A tryptophan, the bulkiest of side chains, marks the helical part of the binding site on a peptidase M48 domain-containing protein from Planctomycetia. The structures and effects described here come from a prediction model, and real binding may differ.

Target sequence: MPESAPFPISSEEQRNRLLRIRRLAKTLGFEGLVEYRHVVSNSGGAQYGIGSTSDQDLLVVFAEAFERDADPDDFSLEAILAHERGHQLIVWHSKLSRILARGIELVSEEILASLIGSLIVEREQDRRDLYHKALYEAVAHGIDSTHAIRLLHDLRLLLEKAL

Starting binder: EFKVSLDEMKKILERWAERHPEHNLERILERLERILEEGLFDEEGRATLPLDSGDSLELVIREGRFFIFYKRKR

The two are predicted to dock like this:
């Protein structure tokens, strides 16, 4: 399917979006460069790019993230960015890198990034949303739902200790 | 601003691969070298490196910097 065009916005709104992204990234502790691109992407609204050092990493945010944020039944912008910050922490934080490298069951980087995101967001709704995203992904990978709840509980304890 | 070397690109891919032992690093590095030899970066500085899983890495060269982004299969 071709990429759809996002709803047009003014130059001022594009600047306001970039400023909001910068504030949230700073609050979440994201190191590196941030960009806003007013296009629709198949990335869920944001992407994390690994650079040479953590301060040369790149966070790209797309129009889709703001459409999702505007929907009360979807993920907030903060939750979307927190997931990407989770990826950054896994890359540069040696203890977190080792947790992923252990190959624990069907645990993926996506699951860990969402769990880490749930530990760093401020709002309770965002914590629940990111936890449920990790749970959904675990079940989608074939882990029994009861076991997935226990697995994610244990993983959160490991991640809390590593942070 | 420094130039992006093949060695720097390899280090970034190696760092990514350390977390993803399911992917063959040697094959990924071979594919990087082919992308560079064949000039497969577009005018925006982007190239696609396919992974055996069907997923891919988007490679981006911009302003003398190299980034990799993970792309899930559509």
């Amino acid at each position: 399917m071709p990429e759809s065009a996002p709803f047009p916005i003014s130059s001022e709104e594009q600047r306001n979006r970039l400023l909001r992204i910068r504030r949230l990234a700073k609050t979440l502790g994201f190191e590196g460069l941030v960009e806003y691109r007013h296009v629709v992407s198949n990335s869920g609204g944001a992407q994390y790019g690994i650079g040479s050092t953590s301060d040369q990493d790149l966070l790209v945010v797309f129009a889709e993230a703001f459409e999702r944020d505007a929907d009360p039944d979807d993920f907030s912008l903060e939750a979307i960015l927190a997931h990407e910050r989770g990826h950054q922490l896994i890359v540069w934080h040696s203890k977190l890198s080792r947790i992923l490298a252990r190959g624990i069951e069907l645990v993926s980087e996506e699951i860990l990034a969402s769990l880490i995101g749930s530990l760093i967001v401020e709002r309770e709704q965002d914590r629940r949303d990111l936890y449920h995203k990790a749970l959904y992904e675990a079940v989608a990978h074939g882990i029994d739902s009861t076991h997935a709840i226990r697995l994610l509980h244990d993983l959160r304890l490991l991640l809390e200790k590593a942070l | 601003e420094f130039k992006v070397s093949l060695d720097e690109m390899k280090k970034i891919l190696e760092r990514w691969a350390e977390r993803h032992p399911e992917h063959n690093l040697e094959r990924i590095l071979e594919r990087l070298e082919r992308i560079l030899e064949e000039g497969l970066f577009d005018e925006e500085g982007r190239a696609t490196l396919p992974l055996d899983s069907g997923d891919s890495l988007e490679l981006v060269i911009r302003e003398g910097r190299f980034f990799i982004f993970y792309k899930r299969k559509r």

That tryptophan is the target's W92. The binder's first helix lies against it and the target's V91, while the binder's third strand runs beside the target strand bearing I50. Every change below is made in the binder and judged against the baseline, the best design so far.

Problem. F2, in a loop, grazes target Q56, while M9, in the first helix, has no lasting target contact. What do F2D and M9K do together?

Solution. The pair is predicted to improve binding and becomes the baseline. Neither new residue holds a contact, so the interface does not explain the gain. Polar side chains may simply suit these positions.

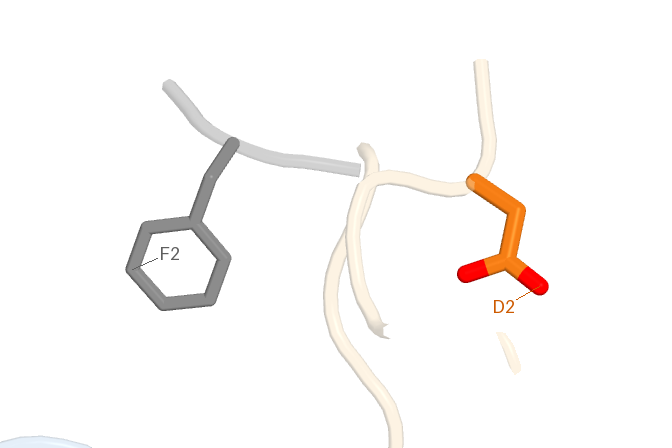
F2D, with the old binder laid onto the new pose, shows the old side chain in gray and the new in orange; target residues, blue elsewhere, are too distant to draw. Here and below, any dashes link polar atoms that lie close in one sampled model; the text counts only contacts that most of the models share.

Problem. R46, in the first strand, sits near the like charge of target R37. How does R46Y fare?

Solution. It is predicted to be deleterious. Y46 hydrogen bonds to target R37, but binder K71 loses its hydrogen bond to target Q47. That loss may outweigh the relief from repulsion.

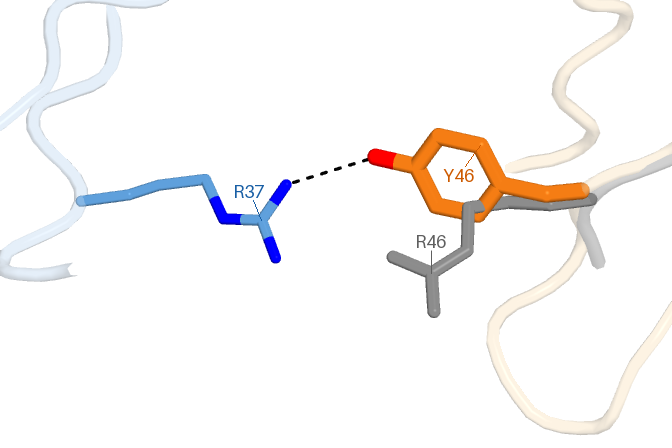
R46Y is shown with target R37.

Problem. K71, in the third strand, hydrogen bonds to target Q47. What follows from K71Q?

Solution. The change is predicted to be neutral, and the baseline stays. Glutamine keeps the bond, suggesting that a positive charge is dispensable here. Binder R65 also gains packing and a hydrogen bond with target Q56, without evident benefit.

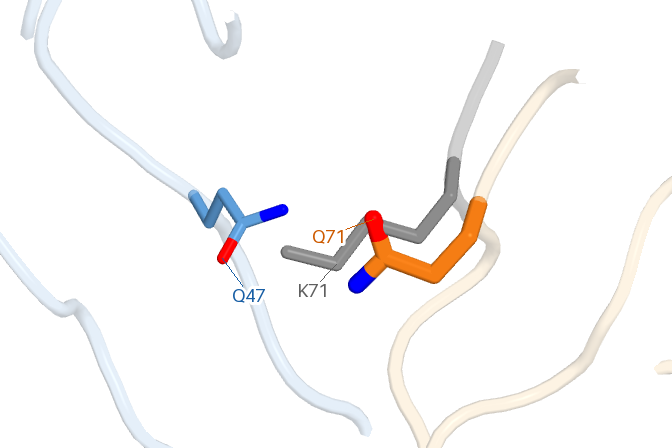
K71Q is shown with target Q47.

Problem. E8, in the first helix, only brushes target S52 in this baseline. I68, in the third strand, packs against target I50 and shares a backbone hydrogen bond with it. What about E8P with I68L?

Solution. This variant is predicted to impair binding. P8 still brushes target S52, and L68 keeps the backbone bond but loses the packing. Binder R72 gains contact with target E110, while K71 loses its bond to target Q47. Proline may strain the helix, or leucine may suit the strand less well.

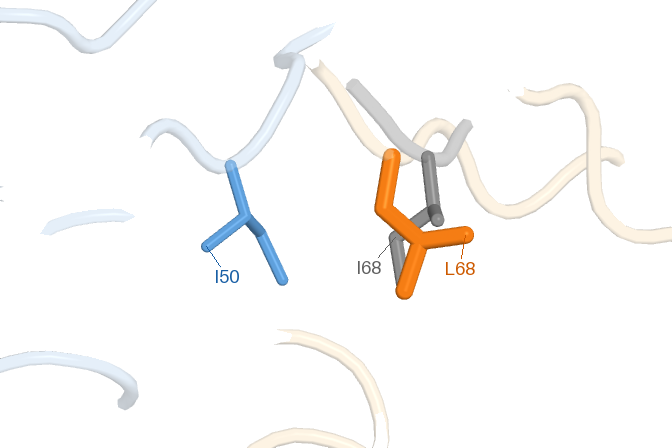
I68L is shown with target I50.

Problem. F67, in the third strand, rests against target L58. What is the effect of F67S?

Solution. Serine is predicted to be deleterious, and the binder's placement becomes uncertain. A small polar group is probably a poor partner for the nonpolar leucine.

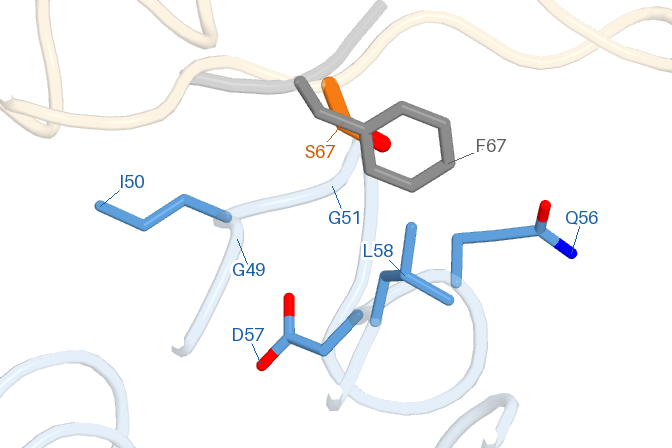
F67S is shown with target G49, I50, G51 and L58, among others.

Problem. F67 contacts target L58, and R72, in a loop, skims target E137. How do F67M and R72H perform together?

Solution. Together they are predicted to impair binding. M67 touches both I50 and L58 of the target, while H72 makes no persistent contact. Methionine's flexibility could offset its added reach, but the two changes cannot be separated.

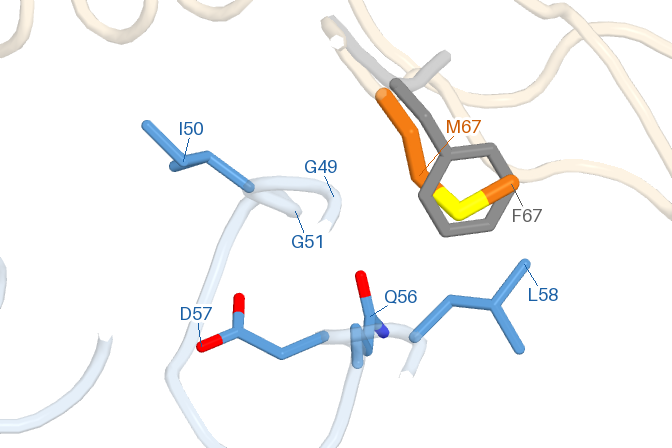
F67M is shown with target I50, L58 and nearby residues.

Problem. E18, in the first helix, lightly touches target A101, and F67 lies against target L58. What happens with E18K and F67P?

Solution. The combination is predicted to be strongly deleterious, with no reliable bound arrangement. Proline lacks a backbone NH and could disrupt the strand that pairs with the target, though E18K may contribute.

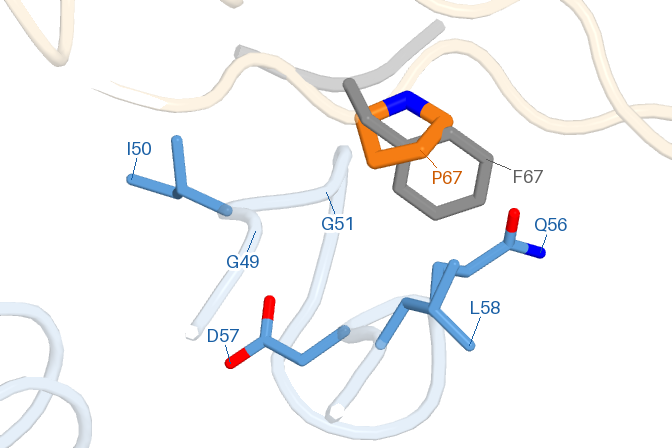
F67P is shown with the target's G49 to G51 and Q56 to L58.

Problem. R62, in the second strand, forms a salt bridge with target E35, and F67 meets target L58. What do R62N and F67Y bring?

Solution. The pair is predicted to impair binding. Y67 still packs against target L58, while N62 offers target E35 only a hydrogen bond. Giving up the charge pair is a plausible cost.

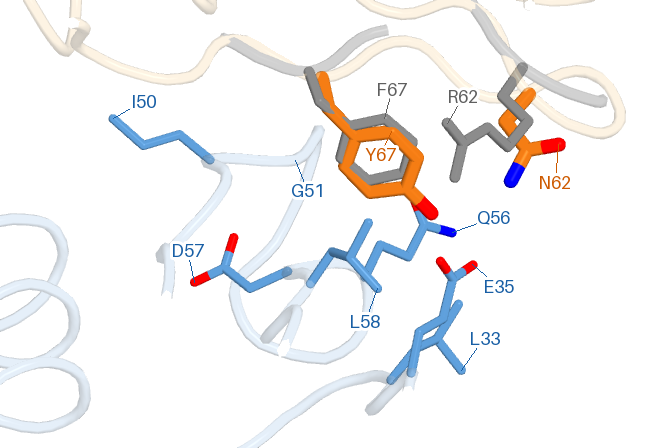
F67Y and R62N are shown with target residues including L33, E35 and L58.

Problem. With F67 against target L58 as before, what does F67Y do alone?

Solution. It is predicted to be neutral and is not kept. The ring still meets target L58, and the hydroxyl seems to be tolerated. This points to R62N, and probably the lost salt bridge, as the liability in the previous variant.

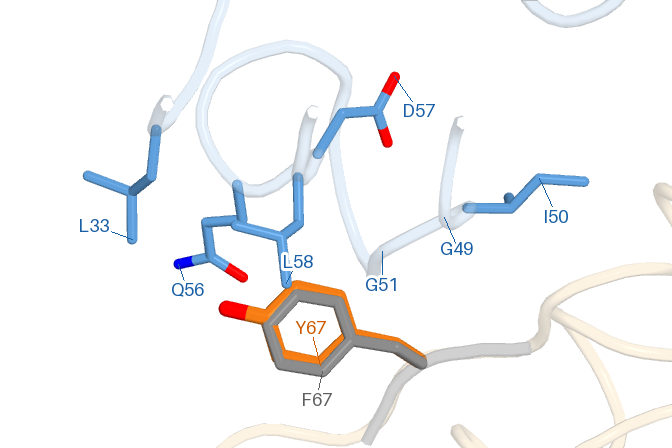
F67Y is shown with target L33, G49, L58 and their neighbors.

Problem. F66, in the third strand, makes only glancing contact with target I50, G51 and S52. How does F66M compare?

Solution. Methionine is predicted to be deleterious. Its own contacts are similarly faint, but binder I12 no longer packs against target I50. The phenylalanine may work indirectly, holding the binder's helix in position.

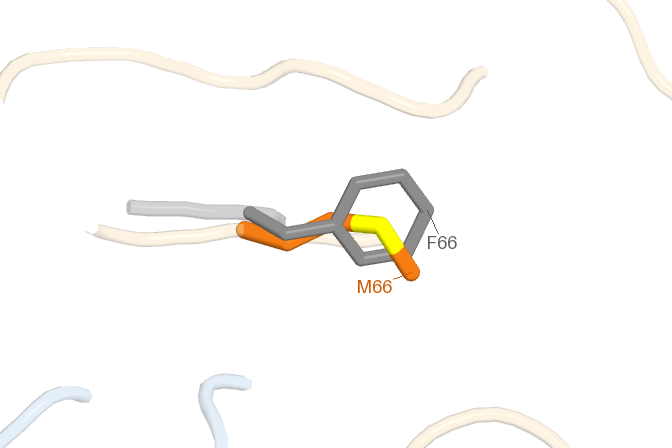
F66M is shown with no target residue close enough to draw.

Problem. I12, in the first helix, lies against target I50, G51 and S52. What comes of I12V?

Solution. The change is predicted to be beneficial and joins the baseline. V12 keeps only the contact with target I50, and binder R65 gains a hydrogen bond to target Q56. That bond also appears with the neutral K71Q, so the likelier explanation is that a shorter side chain sits more easily beside the target's loop.

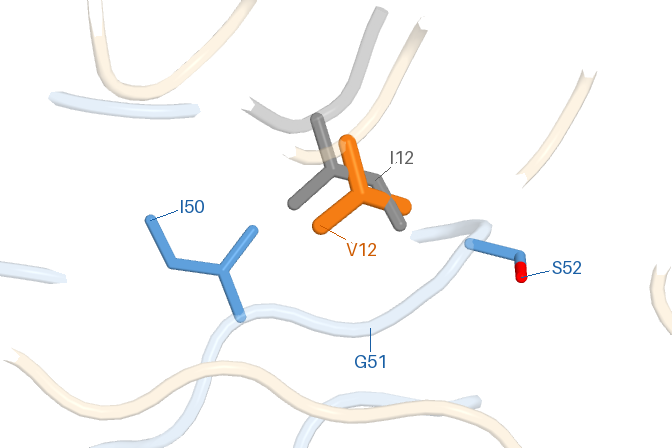
I12V is shown with target I50, G51 and S52.

Problem. R15, in the first helix, packs against target V91 and W92, while F66 grazes the target's I50 to S52. What results from R15I with F66E?

Solution. This variant is predicted to impair binding severely, and the model cannot place it with confidence. Isoleucine lacks arginine's reach, and glutamate puts a charge where a ring may support the fold. Either could be responsible.

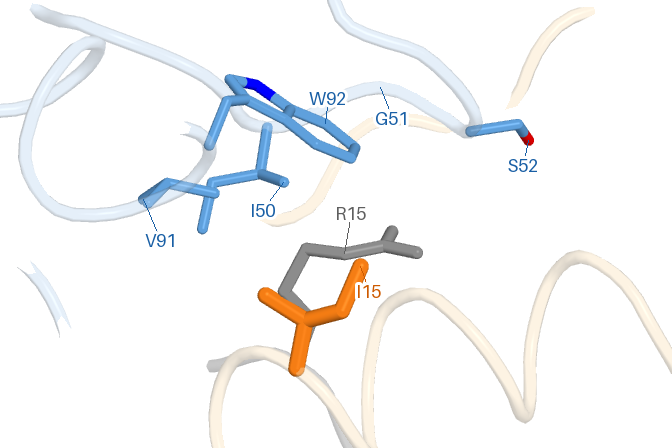
R15I is shown with target I50, G51, S52, V91 and W92.

Problem. F67 still rests on target L58. How does F67V turn out?

Solution. Valine is predicted to improve binding greatly and is carried forward. V67 contacts target G49 as well as L58, and binder V12 now reaches target S52. Glycine has no side chain, so a compact hydrophobic residue may let the strands settle closer. Valine's branching near the backbone also favors a strand, an advantage over serine, methionine and proline.

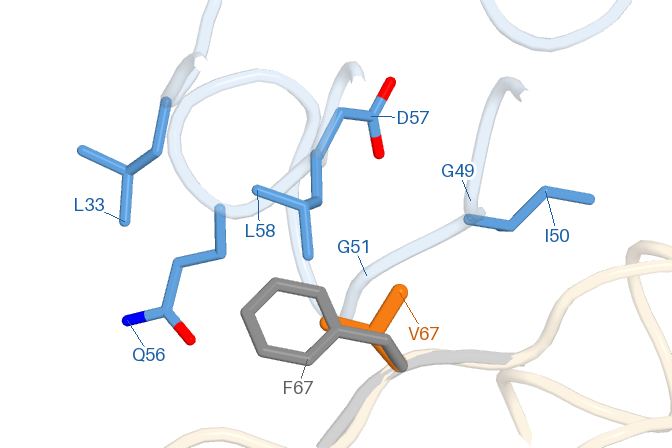
F67V is shown with target G49, L58 and surrounding residues.

Problem. F69, in the third strand, covers target Q47, Y48, G49, L58 and V60, while R72 brushes target E110. What do F69W and R72W do?

Solution. They are predicted to be strongly deleterious. W69 loses target Y48, W72 has no stable contact, and binder K71 loses its bond to target Q47, although binder V67 gains target I50. The larger ring at 69 may fit this patch poorly, but R72W could share the blame.

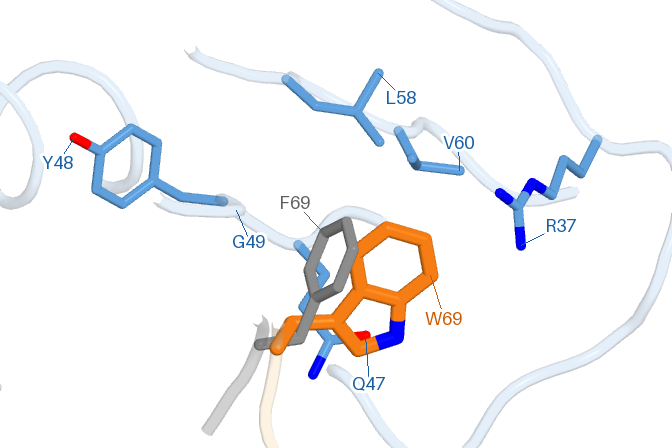
F69W is shown with target R37, Q47, Y48, G49, L58 and V60.

Problem. R15 lies across target V91 and W92. What is expected of R15Y?

Solution. A large loss is in store: tyrosine is predicted to impair binding sharply. Y15 keeps target W92 but loses V91, and binder W16 comes away from target I50. Arginine's long, flexible chain probably spans this surface in a way that a rigid ring cannot.

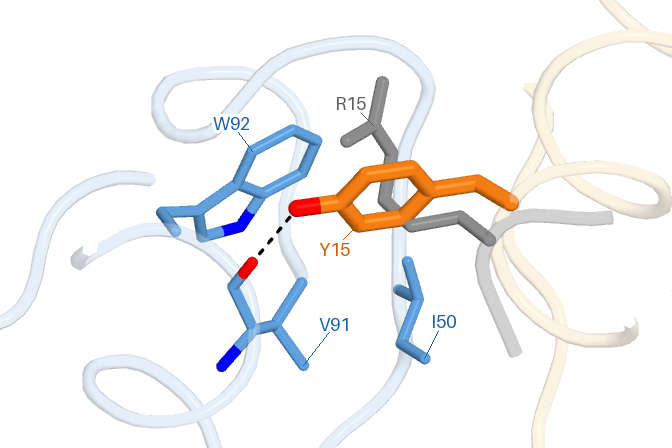
R15Y is shown with target I50, V91 and W92.

Problem. E1 and H23 are loop residues with no sustained target contact. What is the effect of E1S with H23Q?

Solution. The pair is predicted to be beneficial and enters the baseline. Neither new residue engages the target steadily, so the contacts leave the gain unexplained.

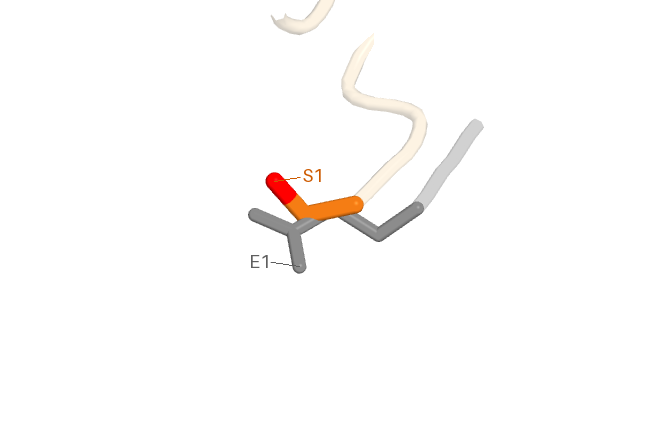
E1S is shown with no target residue near enough to draw.

Problem. V67 packs against target G49 and L58. What does V67F do in this baseline?

Solution. Restoring the ring is predicted to be highly deleterious. F67 touches target L33, D57 and L58 but loses G49. Binder I68 gains packing with target I50, while V12 loses target S52. This supports the inference that a close fit at 67 matters more than a broad one.

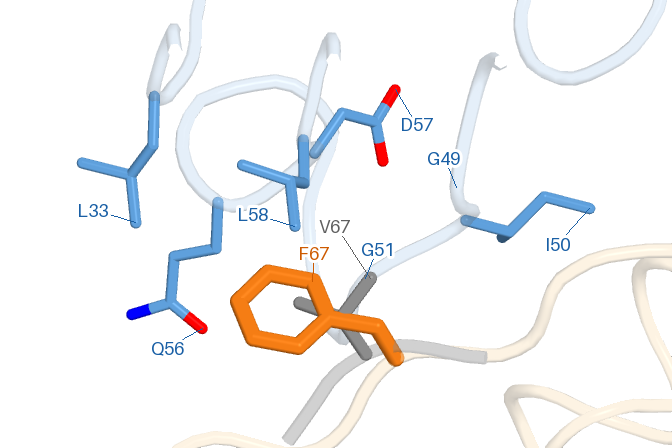
V67F is shown with target L33, G49, D57, L58 and adjacent residues.

The best design carries E1S, F2D, M9K, I12V, H23Q and F67V. It is predicted to bind far better than the starting binder, and its modelled interface is confident.

Final binder: SDKVSLDEKKKVLERWAERHPEQNLERILERLERILEEGLFDEEGRATLPLDSGDSLELVIREGRFVIFYKRKR

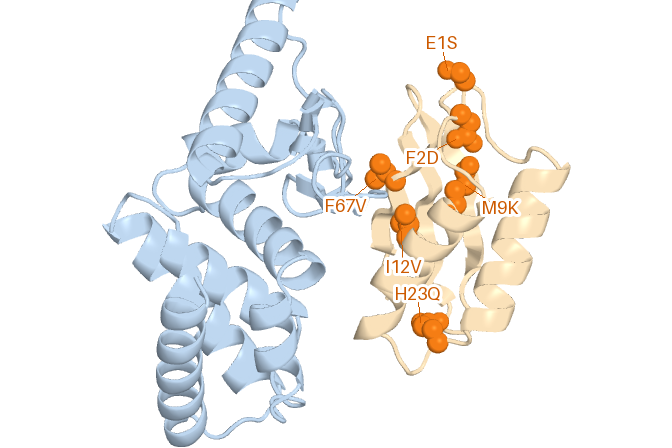
The final complex shows the target in pale blue and the binder in pale orange, with side chains that differ from the start as orange spheres.

For this target, the predictions favor a binder strand whose backbone pairs with target I50, as I68 does. They favor compact, branched valine at binder 67 against target G49 and L58, with phenylalanine kept at 69 over the patch extending to target Y48 and V60. Lysine or glutamine at binder 71 can hydrogen bond to target Q47, and keeping arginine at 62 preserves the salt bridge with target E35.

On the binder's helix, the predictions favor valine at 12 beside target I50 and S52, and arginine at 15 across target V91 and W92. Binder W16 on target I50 and R19, which meets target V91, L100 and E109, complete this face, though neither is varied here.

The predictions argue against serine or an aromatic ring in place of valine at binder 67, tyrosine at 15 or 46, and methionine at 66. Proline in the helix or pairing strand and tryptophan at 69 are also suspect, although each appears only alongside another change.